# Redesigning an antibody Fv against a bacterial nucleotidyltransferase domain-containing protein

The target is a nucleotidyltransferase domain-containing protein from Bacteria.

Target sequence: MNFGLTESDLRYIVNTIKSYGEIDKAVIFGSRAKGTFRRGSDIDIAIYGDKVTFDTVTSLHAKLEEEGPLPYFVDIIDFTHLDHEALKDHIHRVGKVIYEQHA

Starting antibody Fv, heavy then light chain: VH: EVKLEESGGGLVQAGGSMKLSCVASGFKFSTYAMNWVRQSPEKGLEWVAEIQSKRRNYATHYAESVKGRFSISRDDSRSTVYLQMNNLRAEDTGIYYCTRTERTYFNLMVYWGQGTSVTVSS VL: DIVLTQSPASLAVSPGQRATISCRPSESLEFEGIIGLNWFQQKPGQPPKLLIYAYTNRFSGVPARFTGSGSGTDFSLNIHPMEEDDIAMYFCQQGLRLPLTFGGGTKLEIK

In silico complex, binder last:
């Protein structure tokens, strides 16, 4: 399961996520469309955990997109604290689990 | 603590020029897109311009009302974003805020400066 | 450009009662399951402060009496129970695409 990523890219993503004790699970889902005026993403990741915060999201984004070796644009969302039924349903339909802390 | 401090506002005659600065601290400035947003009693809040991060090649975007007259730029070594405003008009009068773009849920502006006041006299 | 029509322009509410502010975008703000409608509070002499993002999610530290709701092109900010600290201007804002646009604002006062 590589989502169009190399094994080393996926390993980097998973290892980076593992460094956050507050993240219990991570799911890759589709990419967001690029608008005529702004960013799109190559990789969309939903993260799960009761203790996930906005700072968790922004820190992880920076490590994956700006500080690490990945050539991809990344978007991170906090699934556990998301109050958005349509997006939750979308992630359930198309998402693929890449990390789960407690098997 | 994220801090954004705007400066450079004041009184200017229509047709004149002015350059605003926003000094950032408390975060790795080079990895974030930055915006200018202005506010006036008549038009309310109005997004003005965006400059993206170094990784996104410092791409810029402008509101139609300022395109060709305003230029956004940044100096990552000084953690500073600028707004060069030329050919100023009365409708450019307002409080100018700089904001940091959060890259989640499309575009969020969580952190704002206190603003700098620009008055364009006719 | 996405126009956000906000109503009412001014609202006076007694303490303990419910305030409801409407925002109607000129087109859908949904893309790939995310709705890019946000709400801001602004008190005199201060910059706007984020209250609600992705139409229903309260930002950190925002009291539970603030709730966002809506669907399609019809969104609401609800404040219940109303408190004196809630006297402010309120704006909706779309983050879906450039130009980022704001509603015209609602002045909320104590009755």
């Amino acid at each position: 399961m590589n989502f169009g990523l190399t094994e080393s890219d996926l390993r980097y993503i998973v290892n980076t996520i593992k460094s956050y004790g507050e993240i219990d699970k991570a799911v890759i889902f589709g990419s967001r469309a690029k608008g005529t005026f702004r960013r799109g993403s190559d990789i969309d990741i939903a993260i799960y955990g009761d203790k996930v915060t906005f700072d968790t999201v922004t820190s992880l984004h920076a490590k994956l997109e700006e500080e690490g070796p990945l050539p991809y644009f990344v978007d991170i969302i906090d699934f556990t604290h998301l109050d958005h039924e349509a997006l939750k349903d979308h992630i359930h339909r198309v998402g693929k689990v890449i990390y789960e802390q407690h098997a | 603590e994220v801090k954004l401090e705007e400066s450079g506002g004041g009184l200017v005659q229509a047709g004149g020029s002015m350059k605003l600065s926003c000094v950032a601290s408390g975060f790795k400035f080079s990895t974030y897109a930055m915006n200018w947003v202005r506010q006036s009693p008549e038009k309310g809040l109005e997004w003005v311009a965006e400059i993206q991060s170094k990784r996104r090649n410092y791409a810029t975007h402008y509101a139609e009302s300022v395109k060709g007259r305003f230029s956004i730029s940044r100096d990552d070594s000084r953690s500073t974003v600028y707004l060069q405003m030329n050919n100023l008009r009365a409708e450019d009068t307002g409080i100018y805020y700089c904001t940091r773009t959060e890259r989640t849920y499309f575009n969020l502006m969580v952190y704002w400066g206190q603003g700098t006041s620009v008055t364009v006299s006719s | 450009d996405i126009v956000l029509t906000q109503s009412p322009a001014s609202l006076a509410v007694s303490p303990g009662q419910r305030a409801t502010i409407s925002c109607r975008p000129s087109e859908s703000l949904e893309f790939e399951g995310i709705i890019g409608l946000n709400w801001f509070q602004q008190k005199p002499g201060q910059p706007p402060k984020l209250l609600i993002y992705a139409y229903t999610n309260r930002f950190s530290g925002v009291p539970a009496r603030f709730t966002g709701s809506g669907s399609g092109t019809d969104f609401s900010l609800n404040i219940h129970p109303m408190e004196e600290d809630d006297i402010a201007m309120y704006f909706c804002q779309q983050g879906l695409r450039l130009p980022l646009t704001f509603g015209g604002g609602t002045k909320l006062e104590i009755k």

Every structure and every outcome described here is computed by a model; none has been measured in an experiment. H: and L: mark the antibody's heavy and light chains, each numbered sequentially from its first residue.

## 1. Two neighbors in CDR-L1

What happens with L:Phe31Pro + L:Glu32Trp? In the parent, L:Phe31 packs against target Arg32 and Ala33. L:Glu32 hydrogen-bonds to the backbone of target Arg32, but also sits near target Asp44, another negative charge.

Result: This design comes out far ahead in the prediction, and both swaps are carried forward. The binding pose shifts. L:Trp32 now packs on target Phe29, Phe79, Leu87, His90 and Ile91, while L:Pro31 rests on Leu87. A likely reason is that a large aromatic side chain suits this mostly hydrophobic surface better than a charged one.

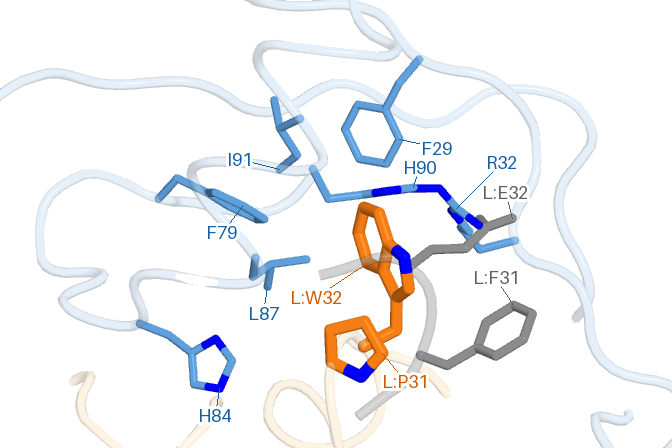
L:Phe31Pro and L:Glu32Trp near target Phe29, Leu87, His90 and Ile91, with the old side chains gray, the new ones orange and the target's residues blue. Each close-up shows one of several predicted models, with close polar atoms joined by dashes; the description keeps to bonds found in a majority of the models.

## 2. CDR-H1 meets CDR-L2

Can H:Thr31Tyr + L:Phe59Met improve the new parent? H:Thr31 packs on target Glu66, and L:Phe59 packs on target Phe54.

Result: The modelled interaction gets stronger by a plain margin, so both swaps stay. H:Tyr31 reaches target Glu67 as well as Glu66, and L:Met59 keeps the contact with Phe54. The larger tyrosine probably helps by covering more of the target, though the two swaps are not separated.

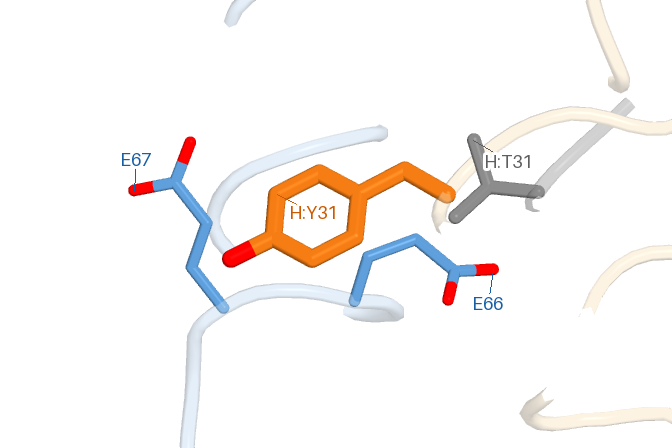
H:Thr31Tyr beside target Glu66 and Glu67.

## 3. Three polar positions

What do H:Arg55Lys + H:Thr104Ser + L:Asn57Ser do together? H:Arg55 hydrogen-bonds to the backbone of target Glu65, Leu70 and Tyr72. H:Thr104 packs on target Val57 and His61, while L:Asn57 only grazes His81.

Result: The calculation favors this design, again by a plain margin, and all three swaps are kept. H:Lys55 hydrogen-bonds to the backbone of target Glu65 and Gly68 and packs on Glu66. H:Ser104 keeps His61; L:Ser57 has no steady contact. Lysine preserves a positive charge beside acidic residues, which may be why the change at 55 is tolerated. The contacts do not show which swap brings the gain.

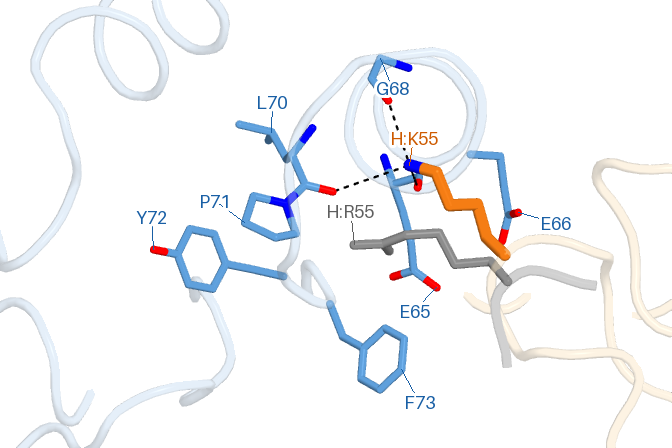
H:Arg55Lys near target Glu65, Glu66, Gly68 and Leu70.

## 4. CDR-H3 and a light-chain tyrosine

Does H:Arg103Tyr + H:Leu108Gln + L:Tyr55Trp add anything? In the parent, H:Arg103 packs on target His61, H:Leu108 on Phe54, and L:Tyr55 hydrogen-bonds to the backbone of Asp83.

Result: The design falls far behind the parent in the prediction, and the parent stands. H:Tyr103 packs on target Arg39 and His61, H:Gln108 still meets Phe54, and L:Trp55 packs on Leu82, Asp83 and His84. One possible cost is the polar glutamine set against hydrophobic Phe54, but three swaps came together.

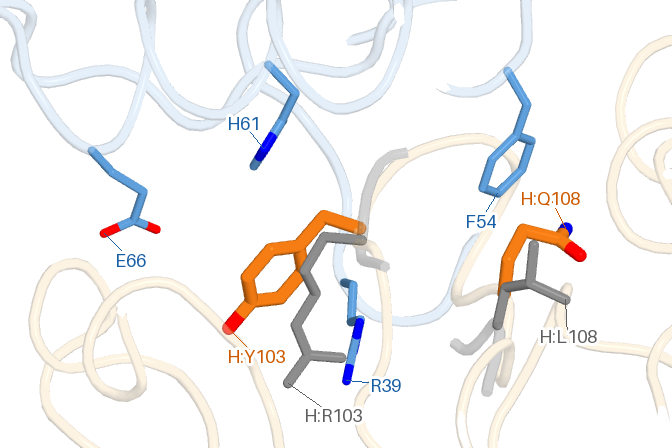
H:Arg103Tyr and H:Leu108Gln near target Arg39, Phe54 and His61.

## 5. Moving a negative charge

Can the acidic side chain move along CDR-L1, with L:Glu30Ser + L:Pro31Glu? L:Glu30 hydrogen-bonds to target His84, whereas L:Pro31 makes only slight contact with Leu87.

Result: The swaps are predicted to be strongly deleterious, and neither is kept. L:Ser30 has no steady contact with the target, and L:Glu31 merely brushes Thr36. Losing the hydrogen bond to His84 is a plausible part of the cost.

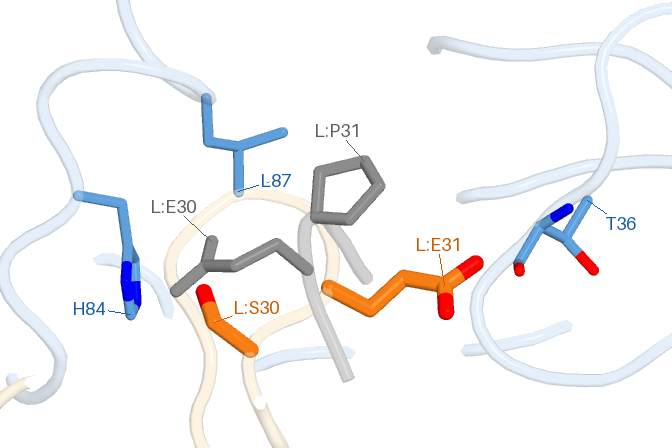
L:Glu30Ser and L:Pro31Glu near target Thr36, His84 and Leu87.

## 6. Small polar changes at the light-chain edge

Would L:Pro31Gln + L:Thr56Asn be easier to accommodate? Both parent residues touch the target only lightly: L:Pro31 at Leu87 and L:Thr56 at Asp83.

Result: The modelled interaction becomes far weaker, so the parent is unchanged. L:Gln31 has no steady contact, and L:Asn56 grazes Asp83 and His84. Nearby, L:Trp32 loses its packing on target Ile77 and Leu87. That loss of hydrophobic contact may matter more than anything at the swapped residues themselves.

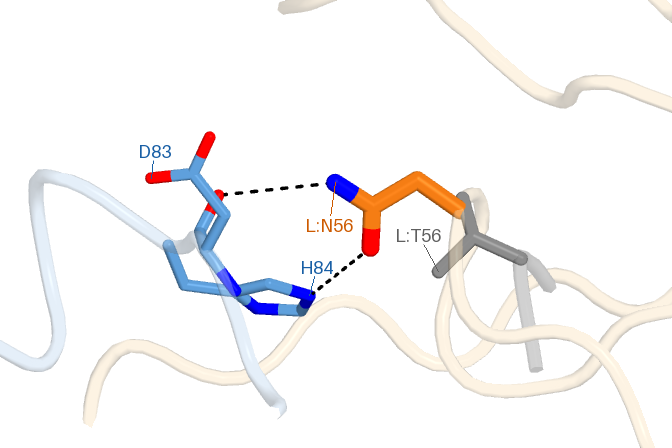
L:Thr56Asn beside target Asp83 and His84.

## 7. Hydrophobic alternatives

What about L:Pro31Ile + L:Met59Leu? L:Pro31 lies lightly against target Leu87, and L:Met59 packs on Phe54.

Result: Far behind the parent in the prediction, this design is dropped. L:Leu59 still packs on Phe54, but L:Ile31 finds no steady contact. The pose shifts, L:Glu30 loses its hydrogen bond to His84, and L:Trp32 no longer packs on Ile77. These neighboring losses may explain the drop; which swap causes them is unclear.

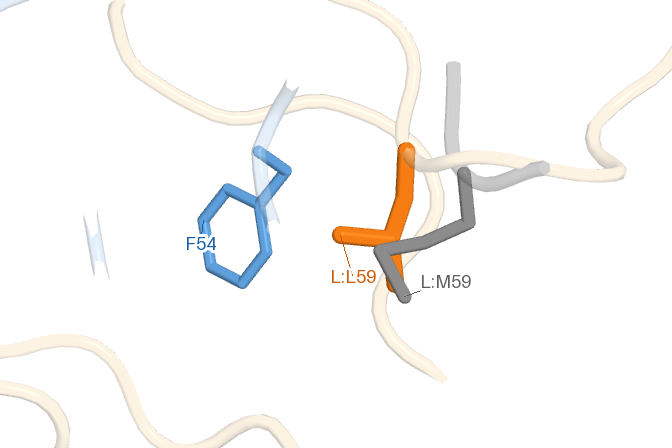
L:Met59Leu against target Phe54.

## 8. Leucine at two heavy-chain sites

Does more hydrophobic surface help, as H:Lys55Leu + H:Ser104Leu? H:Lys55 hydrogen-bonds to the backbone of target Glu65 and Gly68 and packs on Glu66; H:Ser104 packs on His61.

Result: The calculation strongly disfavors the pair, and the parent remains. H:Leu55 packs on Glu65, Glu66 and Phe73, while H:Leu104 spreads over Val57, Thr58, His61 and Ile76. Contact is broader at both sites, yet leucine cannot replace lysine's charge or hydrogen bonds, a likely penalty beside the glutamates.

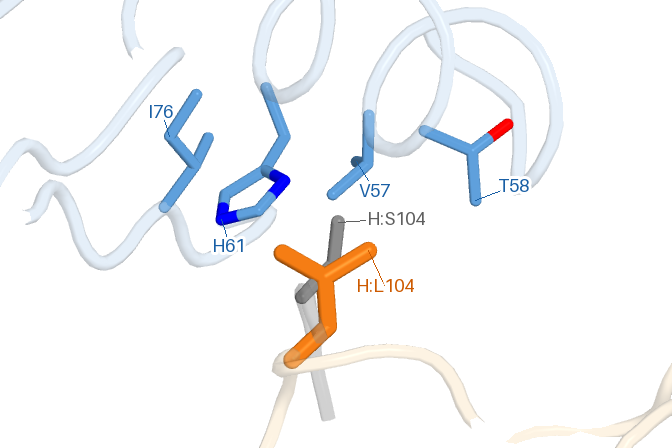
H:Ser104Leu near target Val57, Thr58, His61 and Ile76.

## 9. Three swaps across both chains

How does the parent respond to H:Arg103Tyr + L:Ile34Arg + L:Tyr53Asn? H:Arg103 packs on target His61, L:Ile34 on His84 and Leu87, and L:Tyr53, a framework residue, on Phe54.

Result: This combination is predicted to be strongly deleterious and is not kept. H:Tyr103 keeps His61, and L:Arg34 packs on His84 and hydrogen-bonds to it. L:Asn53, however, has no steady contact. Giving up an aromatic residue's packing on Phe54 may be one cause among three candidates.

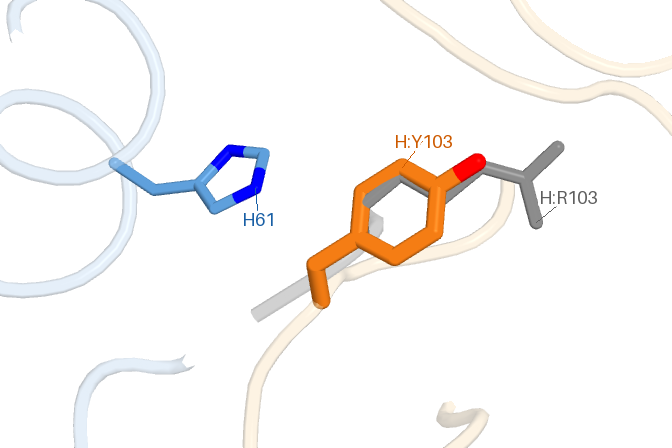
H:Arg103Tyr beside target His61.

## 10. Trimming hydroxyls, adding an acid

Will H:Tyr31Phe + H:Ser104Ala + L:Tyr53Asp fare differently? In the parent, H:Tyr31 packs on target Glu66 and Glu67, H:Ser104 on His61, and L:Tyr53 on Phe54.

Result: It lands far behind the parent in the prediction, and none of the swaps is retained. H:Phe31 keeps both glutamates, and H:Ala104 packs on Val57, Thr58 and His61. L:Asp53 hardly reaches Phe54. A charged side chain is a poor match for that aromatic ring, so position 53 is a reasonable suspect, though not an isolated one.

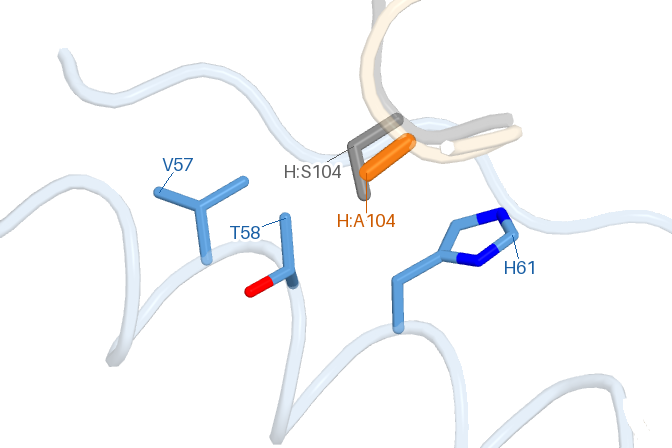
H:Ser104Ala near target Val57, Thr58 and His61.

## 11. A larger aromatic in CDR-H3

Can H:Arg56Val + H:Tyr105Trp work? H:Arg56 forms a salt bridge with target Glu65 and packs on Phe73. H:Tyr105 packs on Phe54 and Val57.

Result: The modelled interaction is far weaker, and the parent stays. The model cannot place this design reliably, so its new contacts cannot be read. Valine has no charge with which to keep the salt bridge to Glu65, which probably contributes; the effect of the tryptophan remains unresolved.

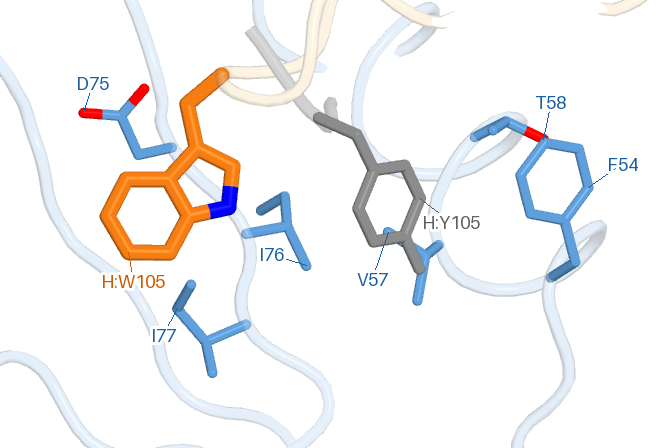
H:Tyr105Trp, laid onto the earlier pose, near target Phe54, Val57, Thr58 and Ile76.

## 12. Alanine in CDR-H3, leucine in CDR-L1

What if H:Ser104Ala returns, now with L:Ile35Leu? H:Ser104 packs on target His61, and L:Ile35 lightly touches Ile77.

Result: The design is favored over the parent by a plain margin, and both swaps are carried forward. H:Ala104 packs on Thr58 and His61, H:Tyr105 also gains Thr58, and L:Leu35 lightly touches Ile77 and Leu82. Small, nonpolar alanine may let CDR-H3 settle against the target, but the leucine could also contribute.

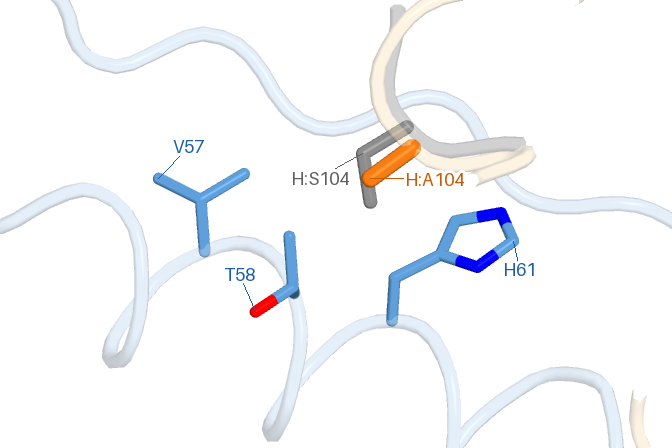
H:Ser104Ala near target Val57, Thr58 and His61.

## 13. An aromatic gained, an aromatic removed

Could L:Ile34Phe make up for L:Tyr53Asp? L:Ile34 packs on target His84, and L:Tyr53 on Phe54.

Result: The pair is strongly disfavored by the calculation, leaving the parent in place. L:Phe34 packs on His84 and adds Leu87, but L:Asp53 has no steady contact. As before, an acid in place of an aromatic residue near Phe54 is a plausible cause, without proof that it acts alone.

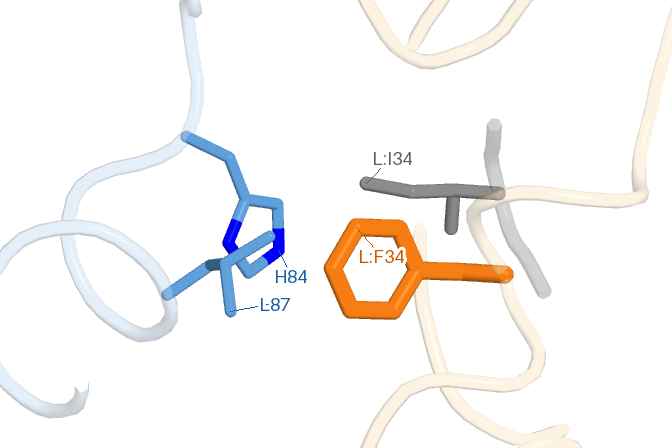
L:Ile34Phe near target His84 and Leu87.

## 14. Glycine, phenylalanine and isoleucine

What follows from H:Lys55Gly + H:Leu108Phe + L:Tyr53Ile? H:Lys55 hydrogen-bonds to the backbone of target Glu65 and Leu70; H:Leu108 and L:Tyr53 both pack on Phe54.

Result: The prediction puts this design far behind, and the parent holds. H:Phe108 and L:Ile53 still pack on Phe54. H:Gly55 offers only a hydrogen bond from its own backbone to Glu66. Without a side chain, it cannot supply lysine's charge or side-chain hydrogen bonds, a likely share of the loss.

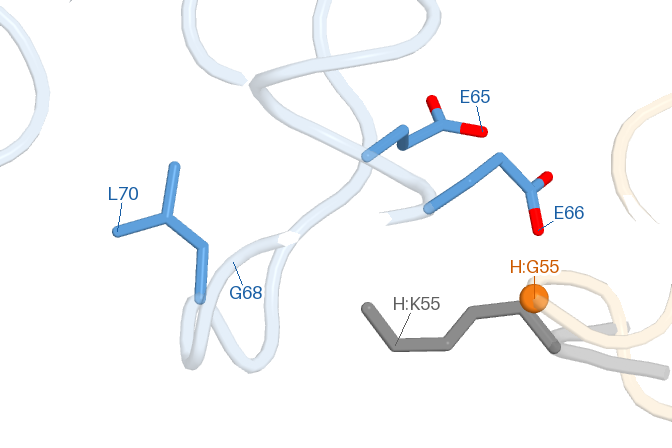
H:Lys55Gly near target Glu65, Glu66, Gly68 and Leu70.

## 15. Tryptophan for glutamate

Is there room for H:Glu102Trp, combined with L:Leu35Ile? H:Glu102 packs on target Thr58, and L:Leu35 lightly touches Ile77 and Leu82.

Result: These swaps are predicted to be strongly deleterious, and the parent is kept. H:Trp102 still packs on Thr58, but H:Tyr105 loses both Phe54 and Thr58, and L:Ile35 has no steady contact. The bulk of tryptophan may disturb its neighbor H:Tyr105.

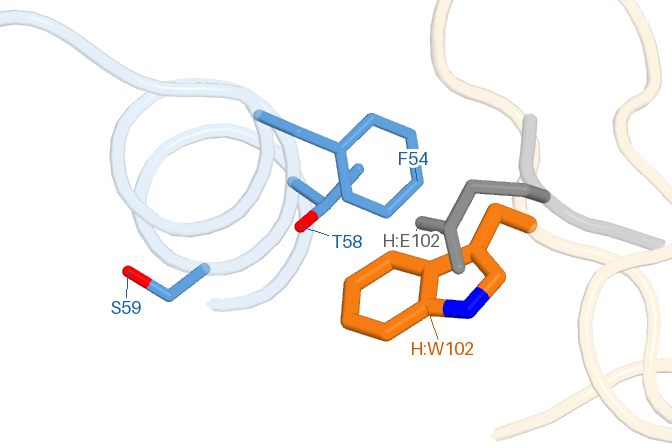
H:Glu102Trp near target Phe54, Thr58 and Ser59.

## 16. Two side chains made smaller

Can the interface spare H:Tyr105Leu + L:Glu30Ser? H:Tyr105 packs on target Phe54, Val57 and Thr58. L:Glu30 hydrogen-bonds to His84 and packs on it.

Result: The modelled interaction weakens greatly, and neither swap is kept. H:Leu105 holds only Phe54, while L:Ser30 has no steady contact. Leucine lacks tyrosine's aromatic ring, and serine is shorter than glutamate, so lost reach at both sites is a fair inference.

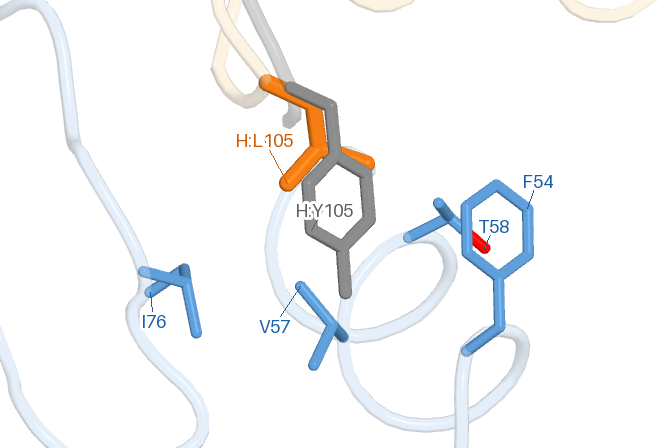
H:Tyr105Leu near target Phe54, Val57, Thr58 and Ile76.

## The final design

The overall best is the design from trial 12, predicted to be far ahead of the start. It combines H:Thr31Tyr, H:Arg55Lys, H:Thr104Ala, L:Phe31Pro, L:Glu32Trp, L:Ile35Leu, L:Asn57Ser and L:Phe59Met.

Final antibody Fv, heavy then light chain: VH: EVKLEESGGGLVQAGGSMKLSCVASGFKFSYYAMNWVRQSPEKGLEWVAEIQSKKRNYATHYAESVKGRFSISRDDSRSTVYLQMNNLRAEDTGIYYCTRTERAYFNLMVYWGQGTSVTVSS VL: DIVLTQSPASLAVSPGQRATISCRPSESLEPWGILGLNWFQQKPGQPPKLLIYAYTSRMSGVPARFTGSGSGTDFSLNIHPMEEDDIAMYFCQQGLRLPLTFGGGTKLEIK

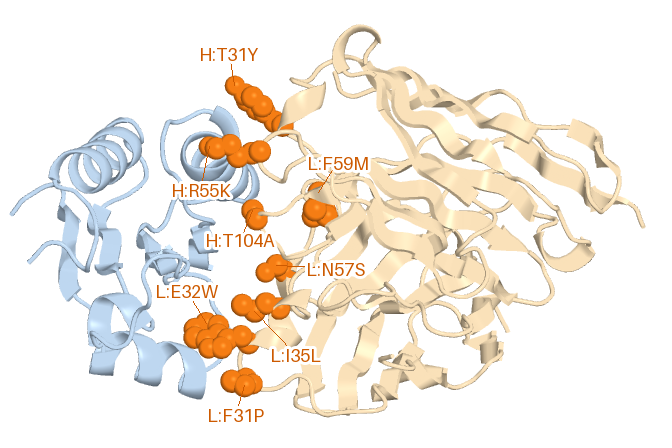
The whole final complex, with the target pale blue, the binder pale orange and the side chains that differ from the start as orange spheres.

## What this target wants from a binder

The predictions favor a large aromatic residue at L:32, where tryptophan packs on target Phe29, Ile77, Leu87 and Ile91. They also favor keeping tyrosine at H:105 and L:53 around target Phe54. Every replacement tried at those two sites fell far behind, though always alongside other swaps.

Near target Glu65 and Glu66, a positively charged side chain looks best at H:55: lysine is accepted, while leucine and glycine appear in losing designs. H:Arg56 offers a salt bridge to Glu65 that is worth keeping. At L:30, glutamate's hydrogen bond to target His84 seems valuable, since both designs with serine there lost heavily.

H:104 appears to suit a small residue. Alanine features in one losing design and one winning one, so its partners matter. L:Pro31 is best left alone despite its slight contact, as glutamate, glutamine and isoleucine all came with large predicted losses. Above all, avoid acids or small polar residues facing Phe54, and do not assume that more contact means a better design.